Q: The target is the bacterial sulfur carrier protein ThiS: MTLTINGEKKSFEKTSLNIRNLLELLDLPLDHIAVELNRSIIPKSQFAETPLADEDVIEIVRFVGGGKSSPSGQLII

The starting nanobody, numbered sequentially, is: QVQLVEYGGGSVQAGGYLRLSCVASGSNIRILIMGWYRQAPGKERELVASILSDGNADYADSVKGRFTISRDNAKNTVYLQMNSLKPEDTAVYYCAAGIRVRSLDVYWGQGTQVTVSS

A model of the two together, with the target as the first chain:
């Protein structure tokens, strides 16, 4: 499936993903993180229950400490 | 034009308490995440705590059990209750927020000084 993540299109071989699976594939820790799916804020308790579809638009904000770099496709402080 | 403004900084003795607040203003804003960073002189800025719109909160290990973050979504305001303050908590505290206006961006306040004397 193809997703737009923080303004970048990314293709995945898997055809069945949820928000939790996506964050794991992106190697993103789950603390200090917020997710918006197609402009809807998704509560953290719903990450594993929220399926993704082809052409979905995901915005990810994760607050990070210091000068650490972040994985691609996320909005980081 | 989004603006974050911190309030509540000041000087206290060790063992004391302070409560910080940060108000986000702007038209048609939607706030995904709010949080607090701090920076002591000569040190890197560090993440202290964050809170999601659903109330889910995360903390740095150095402040767990002493600091509590909370949020009033109707007022676009985040709070940091700081208890059992230590001299090492001395820093400028910055509010940060992930906010959607047209695009989703991160905004910063100008900071408020917290000074803890022994």
């Amino acid at each position: 499936m193809t997703l737009t993540i923080n303004g970048e299109k990314k293709s995945f071989e898997k055809t069945s993903l949820n928000i939790r699976n996506l964050l794991e594939l992106l190697d993103l820790p789950l603390d200090h993180i917020a997710v918006e799916l197609n402009r809807s804020i998704i509560p953290k308790s719903q990450f594993a229950e929220t399926p993704l579809a082809d052409e979905d638009v995901i915005e990810i904000v994760r607050f990070v400490g210091g000068g650490k770099s972040s994985p691609s496709g996320q909005l980081i402080i | 034009q989004v603006q974050l403004v911190e309030y509540g900084g000041g000087s206290v003795q060790a063992g004391g308490y302070l409560r910080l607040s940060c108000v986000a203003s702007g038209s048609n804003i939607r706030i995904l995440i709010m949080g607090w960073y701090r920076q002591a002189p000569g040190k890197e800025r560090e993440l202290v705590a964050s809170i999601l719109s659903d109330g889910n909160a995360d903390y740095a290990d150095s402040v767990k059990g002493r600091f509590t973050i909370s949020r009033d979504n109707a007022k676009n305001t985040v709070y940091l209750q700081m208890n059992s303050l230590k001299p090492e908590d001395t820093a400028v505290y910055y509010c940060a927020a992930g906010i959607r206006v047209r695009s989703l961006d991160v905004y910063w306040g100008q900071g408020t000084q917290v000074t803890v004397s022994s």

A: Every structure and binding verdict here comes from computation rather than experiment.

Q: Is L32N+I33M+L52A predicted to weaken or strengthen the nanobody's grip?

A: Weaken it greatly, leaving no reliable pose. In the parent sequence, L32 rests on target I41, L52 on target A34, and I33 on target H32, A34, V61 and F63. Disturbing this largely hydrophobic fit may be costly, though no single mutation can be blamed.

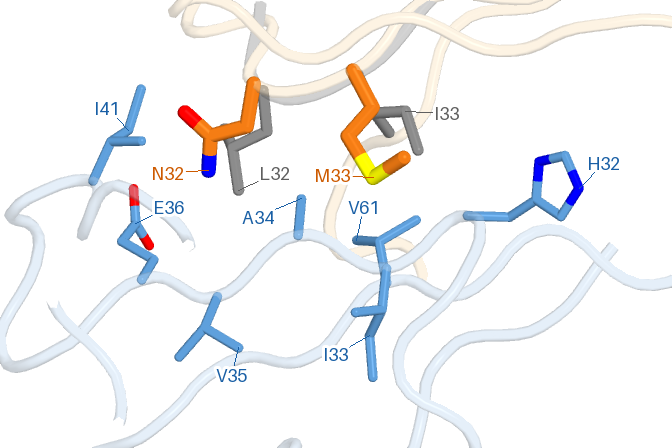
I33M and L32N overlaid on the parent pose near target A34, I41 and V61, with old side chains gray, new ones orange and target residues blue. Here and below, any dashes link polar atoms that lie close in one sampled model; the text follows the consensus of the predictions, so the two can differ.

Q: True or false: I33V+G98E+D105G is predicted to bind less tightly than the parent sequence.

A: True, much less, and its placement is uncertain. Valine shortens the well-packed binder I33, glutamate brings charge beside the target's nonpolar V61 and F63, and glycine removes a side chain grazing target L75. Any could contribute.

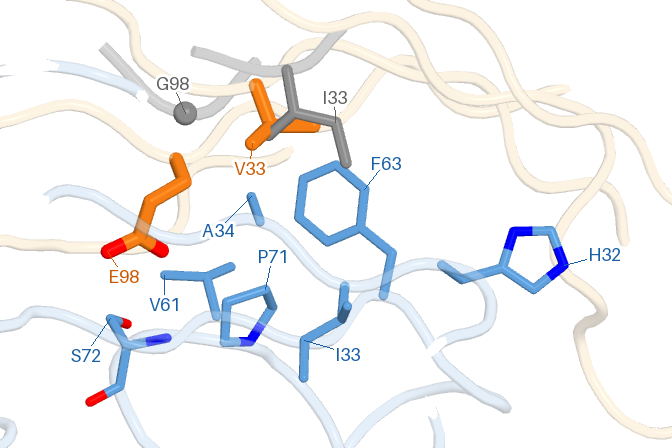
I33V and G98E near target A34, V61 and F63.

Q: Tell me whether G35F leaves predicted binding better or worse.

A: Far worse, with no dependable docking. Binder G35 just brushes target F63, and there is probably no room for another ring.

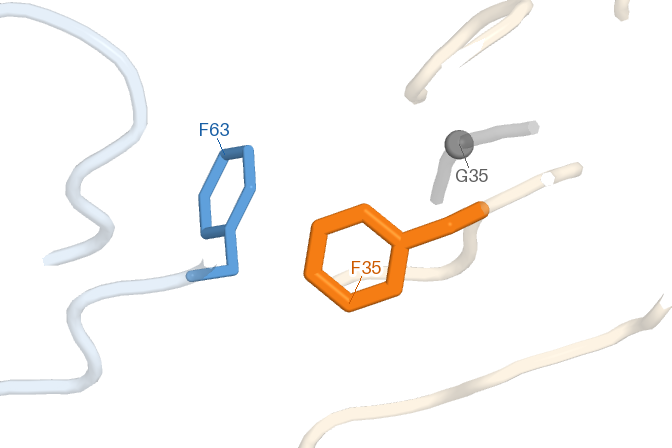
G35F beside target F63.

Q: Is modelled binding worse or better with R30F+S50N+D54F?

A: Much worse; no convincing complex emerges. Originally, R30 forms a salt bridge with target E36, S50 hydrogen-bonds to target H32, and D54 bonds to the backbone of target K44. The phenylalanines cannot reproduce those polar links, a plausible part of the loss.

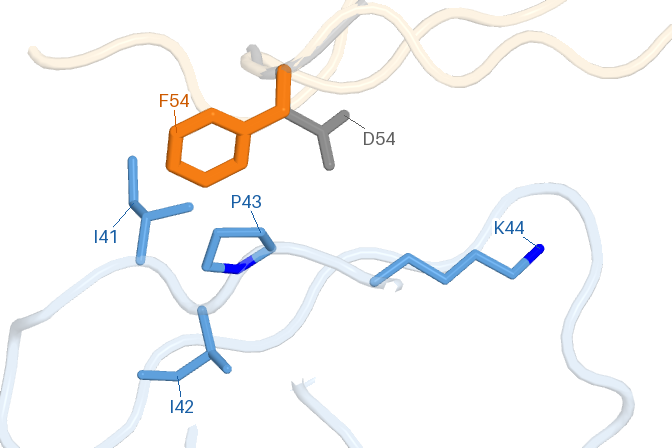
D54F overlaid on the parent pose near target P43 and K44.

Q: What is the expected outcome of D54N?

A: Probably sharply diminished binding. Asparagine lacks the aspartate's bond to the target K44 backbone and only skims target I41 and P43. Binder R100 also loses its salt bridge to target E36, so the disturbance seems to spread.

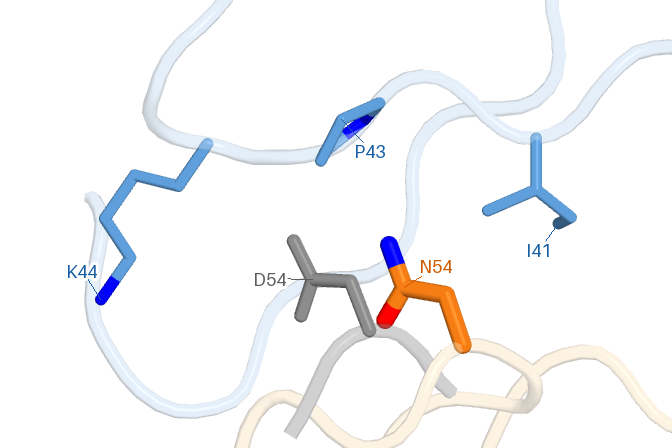
D54N near target I41, P43 and K44.

Q: Should A97I weaken or strengthen the predicted grip?

A: Weaken it severely, with no trustworthy pose. Binder A97 lies at the edge of target F63, where a branched side chain may crowd the base of CDR3.

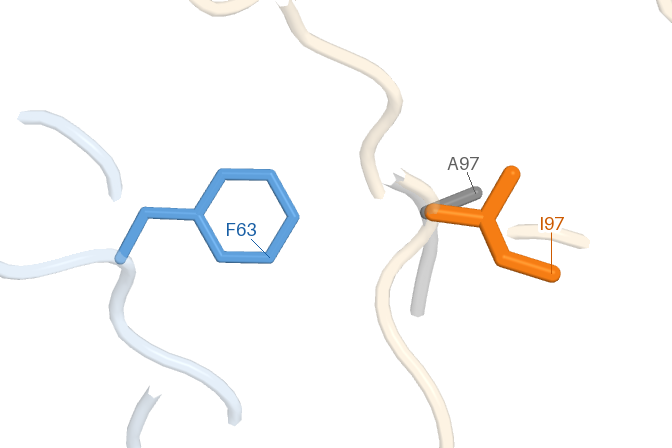
A97I overlaid on the parent pose beside target F63.

Q: True or false: S50T+L52D+R100I binds less tightly in the model.

A: False; it is predicted to bind more tightly and becomes the parent sequence. T50 keeps the hydrogen bond to target H32 and adds packing on F63. D52 leaves target A34 to sit near K44. I100 rests on target E59, giving up arginine's salt bridge to E36 but also its likely repulsion with R39. Binder L32 gains target V61, while binder R30 and D54 lose their bonds to the target backbone. The mutations share the credit.

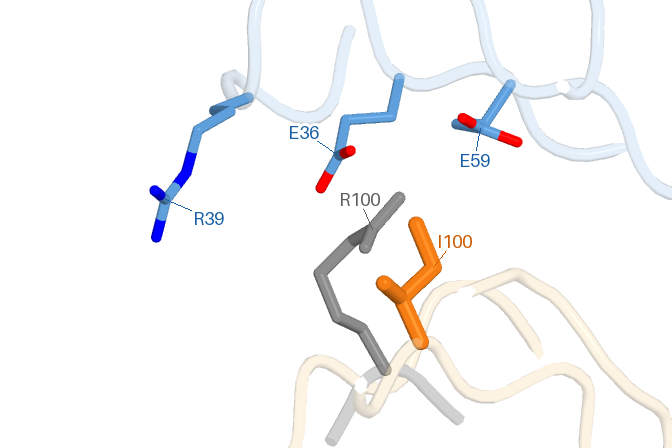
R100I near target E36, R39 and E59.

Q: Does D52E leave predicted binding better or worse than the new parent's?

A: Neither; it looks about equal, so D52 stays. The longer glutamate forms a salt bridge with target K44, but binder S53 slips off target I41, perhaps cancelling the gain.

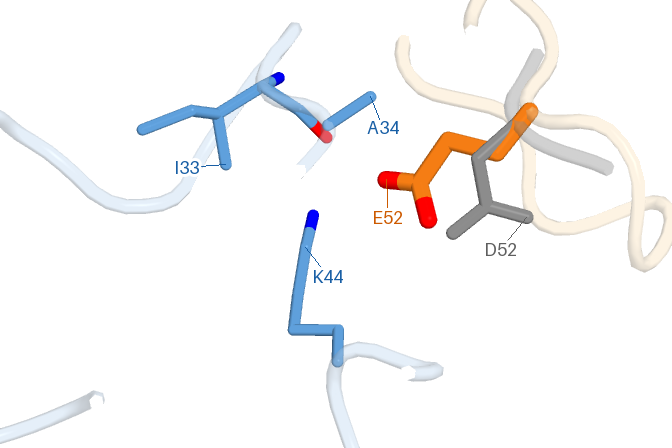
D52E near target A34 and K44.

Q: Is computed binding worse or better with G35L+Y59S+I100S?

A: Far worse. L35 presses on target F63, S59 drops tyrosine's faint contact with target H32, and S100 trades packing on target E59 for a hydrogen bond to E36. The nanobody shifts, and its I33 and L47 lose hydrophobic contacts, possibly because leucine acts as a wedge.

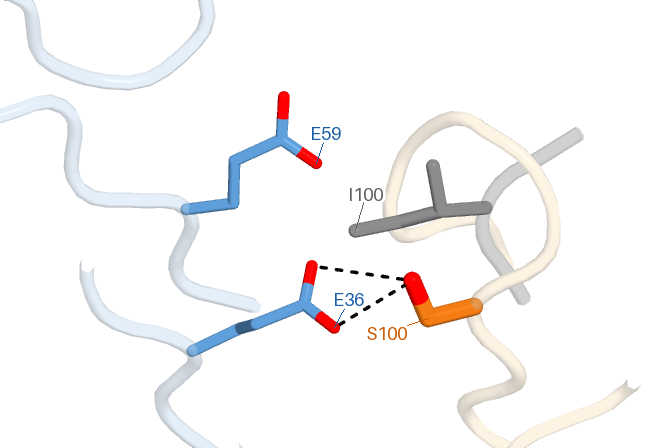
I100S near target E36 and E59.

Q: What should we expect from R30F+N56D+D58Y?

A: Probably much weaker binding. D56 gains a salt bridge to target K44, but Y58 keeps only a hydrogen bond to that lysine and loses the bond to the target H32 backbone. F30 exchanges the target E36 salt bridge for packing on I41. The new contacts apparently cannot repay these losses.

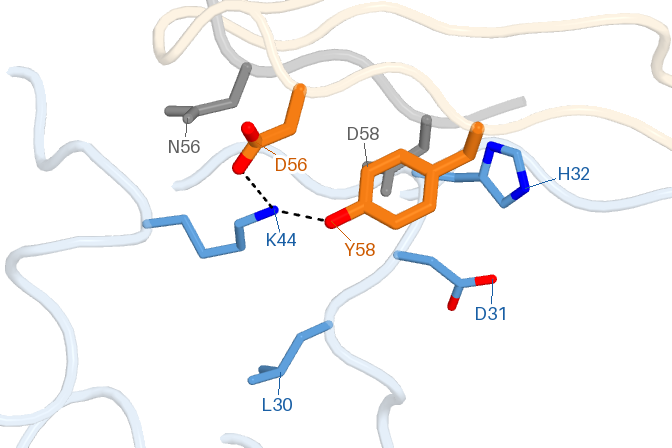
D58Y and N56D near target D31, H32 and K44.

Q: Would D52E+G98N+L104H weaken or strengthen the modelled grip?

A: Weaken it greatly, leaving the pose unresolved. D52E alone is neutral, so suspicion falls on the others: both put polar groups beside target V61, against which binder L104 normally packs.

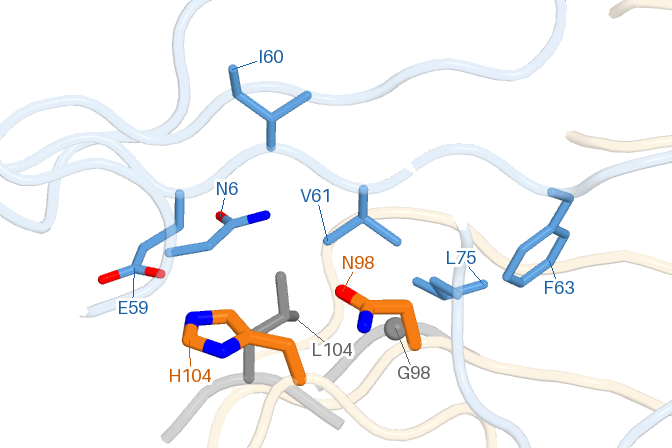
L104H and G98N near target E59, V61 and F63.

Q: True or false: G98N alone is predicted to bind less tightly than the parent sequence.

A: True, by a wide margin. Asparagine contacts target V61 and F63, but binder I33 loses target V61 and binder I100 loses target E59. Filling the space glycine leaves seems to displace better contacts.

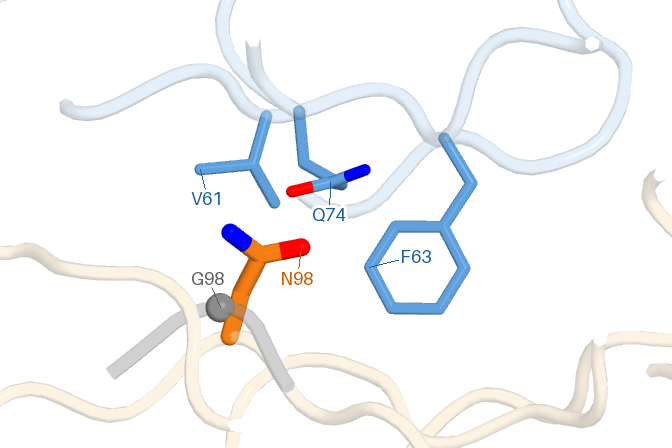
G98N near target V61 and F63.

Q: Tell me whether G35A+D58F+I100L makes predicted binding better or worse.

A: Much worse. F58 still lies against target D31 and H32 but forfeits the H32 backbone bond and K44 salt bridge. A35 meets target F63, L100 leaves target E59, and binder L32 and I33 both lose target V61. The causes cannot be separated.

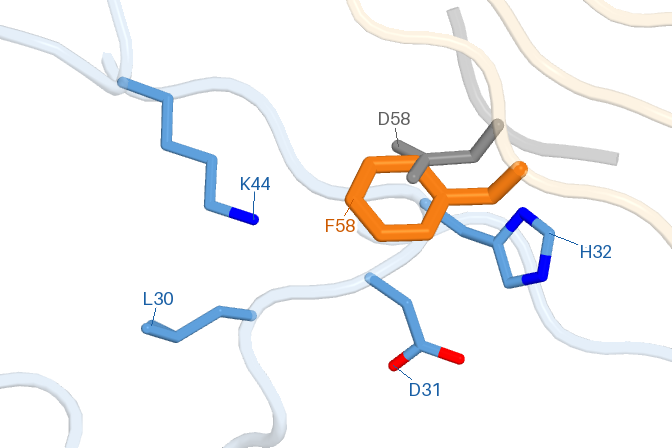
D58F near target D31, H32 and K44.

Q: Is binding expected to be worse or better with G98D?

A: Far worse, without a credible pose. Glycine's light touch on target V61 and F63 gives way to a carboxylate, which probably suits that tight, nonpolar spot poorly.

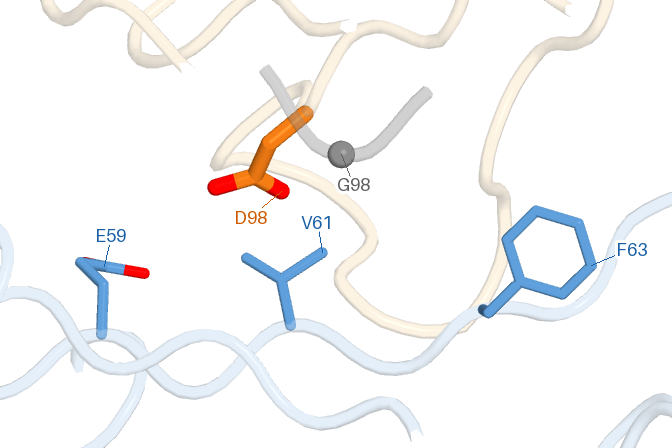
G98D near target E59, V61 and F63.

Q: What is the expected outcome of A96P?

A: Probably diminished binding. Both residues pack on target F63, so the contacts offer no explanation. Proline may strain the binder's strand.

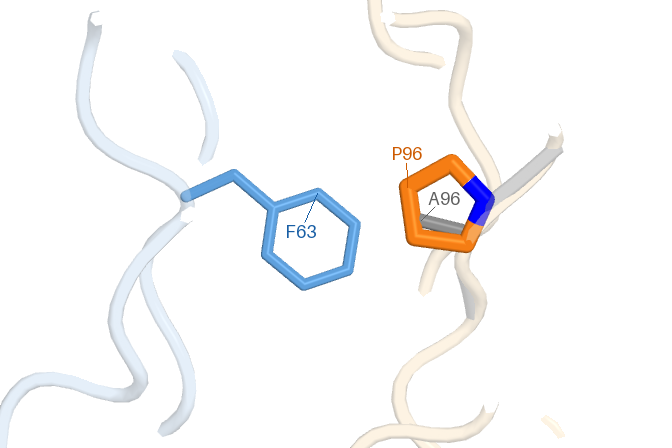
A96P beside target F63.

Q: Is L32Q predicted to weaken or strengthen the grip?

A: Weaken it considerably. Leucine spans target E36, I41 and V61, whereas glutamine settles on target A34 alone. This mostly hydrophobic patch appears to favor a nonpolar partner.

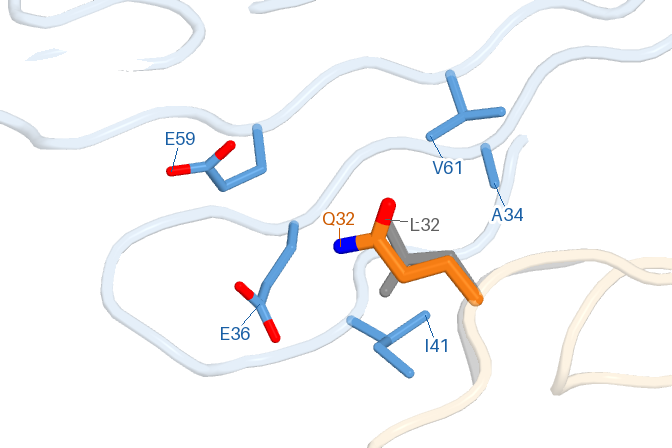
L32Q near target A34, E36, I41 and V61.

Q: True or false: D54G is computed to bind less tightly than the parent sequence.

A: False; predicted binding is tighter, and the mutation is carried forward. Contact with target P43 fades and binder S53 leaves target I41, but binder D52 now bonds to the target K44 backbone and binder I100 adds packing on target E36. D54 has already lost its own backbone bond in this parent, and glycine may let the loop settle as asparagine, in the starting design, does not.

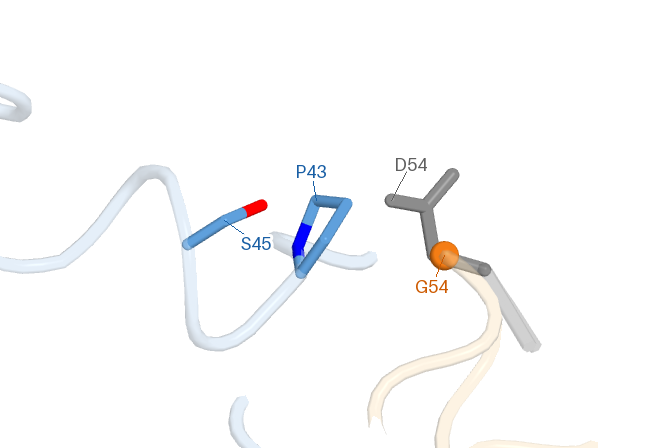
D54G near target P43 and S45.

Q: Does I31E leave modelled binding better or worse than this parent's?

A: Far worse. Glutamate lies closer against target I41 than isoleucine does, but the nanobody moves, and its R30 and L32 both lose target E36. Added negative charge near that acidic residue may be responsible.

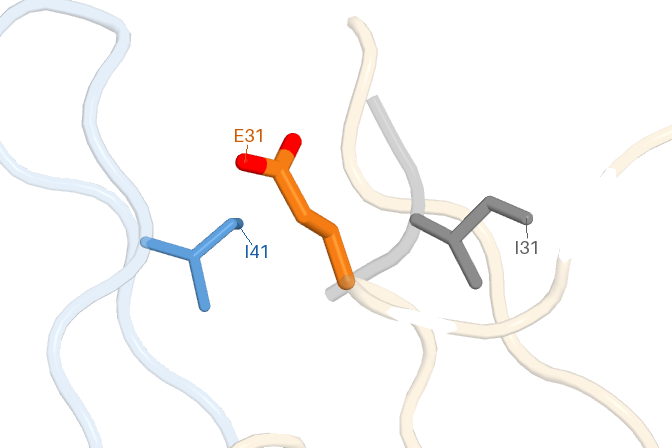
I31E beside target I41.

Q: Is predicted binding worse or better with G35S+A97G+I100L?

A: Much worse. S35 packs on target F63 and G97 still grazes it, while L100 loses target E59 and scarcely reaches E36. Crowding at binder position 35 or leucine's different branching could explain it.

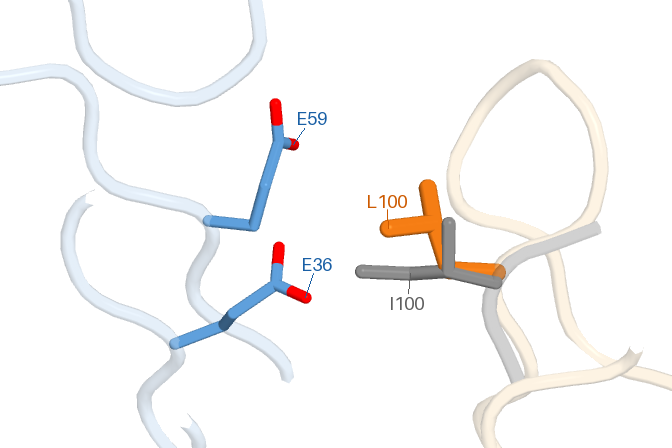
I100L near target E36 and E59.

Q: Which design comes out best overall?

A: The one carrying S50T+L52D+D54G+R100I, with a confidently modelled interface and better predicted binding than the start: QVQLVEYGGGSVQAGGYLRLSCVASGSNIRILIMGWYRQAPGKERELVATIDSGGNADYADSVKGRFTISRDNAKNTVYLQMNSLKPEDTAVYYCAAGIIVRSLDVYWGQGTQVTVSS

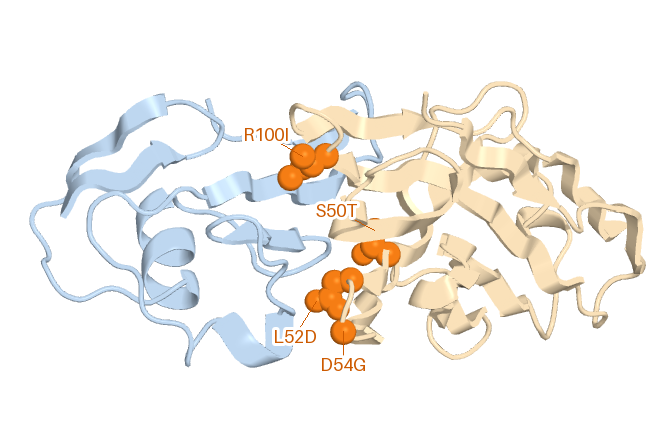
The final complex, with the target pale blue, the binder pale orange and side chains that differ from the start as orange spheres.

Q: What does this target want from a binder?

A: The predictions favor snug, mostly hydrophobic cover over the target's strands. Binder I33, Y37, L47, T50, A96 and V106 surround target F63, while binder L32 and L104 cover target V61 and binder I100 lies on target E36 and E59.

Around that core, they favor specific polar partners: binder R30 for target E36, a hydroxyl at binder 50 for target H32, and binder D58 for the target's H32 backbone and K44 side chain. An acid at binder 52 with glycine at 54 also suits target K44, although the evidence for positions 30, 50 and 58 comes only from combined mutations.

They disfavor side chains at binder G35 and G98, bulk at A97, proline at 96, polar replacements for L32 and glutamate at 31. An added contact seems to help only when the surrounding fit survives.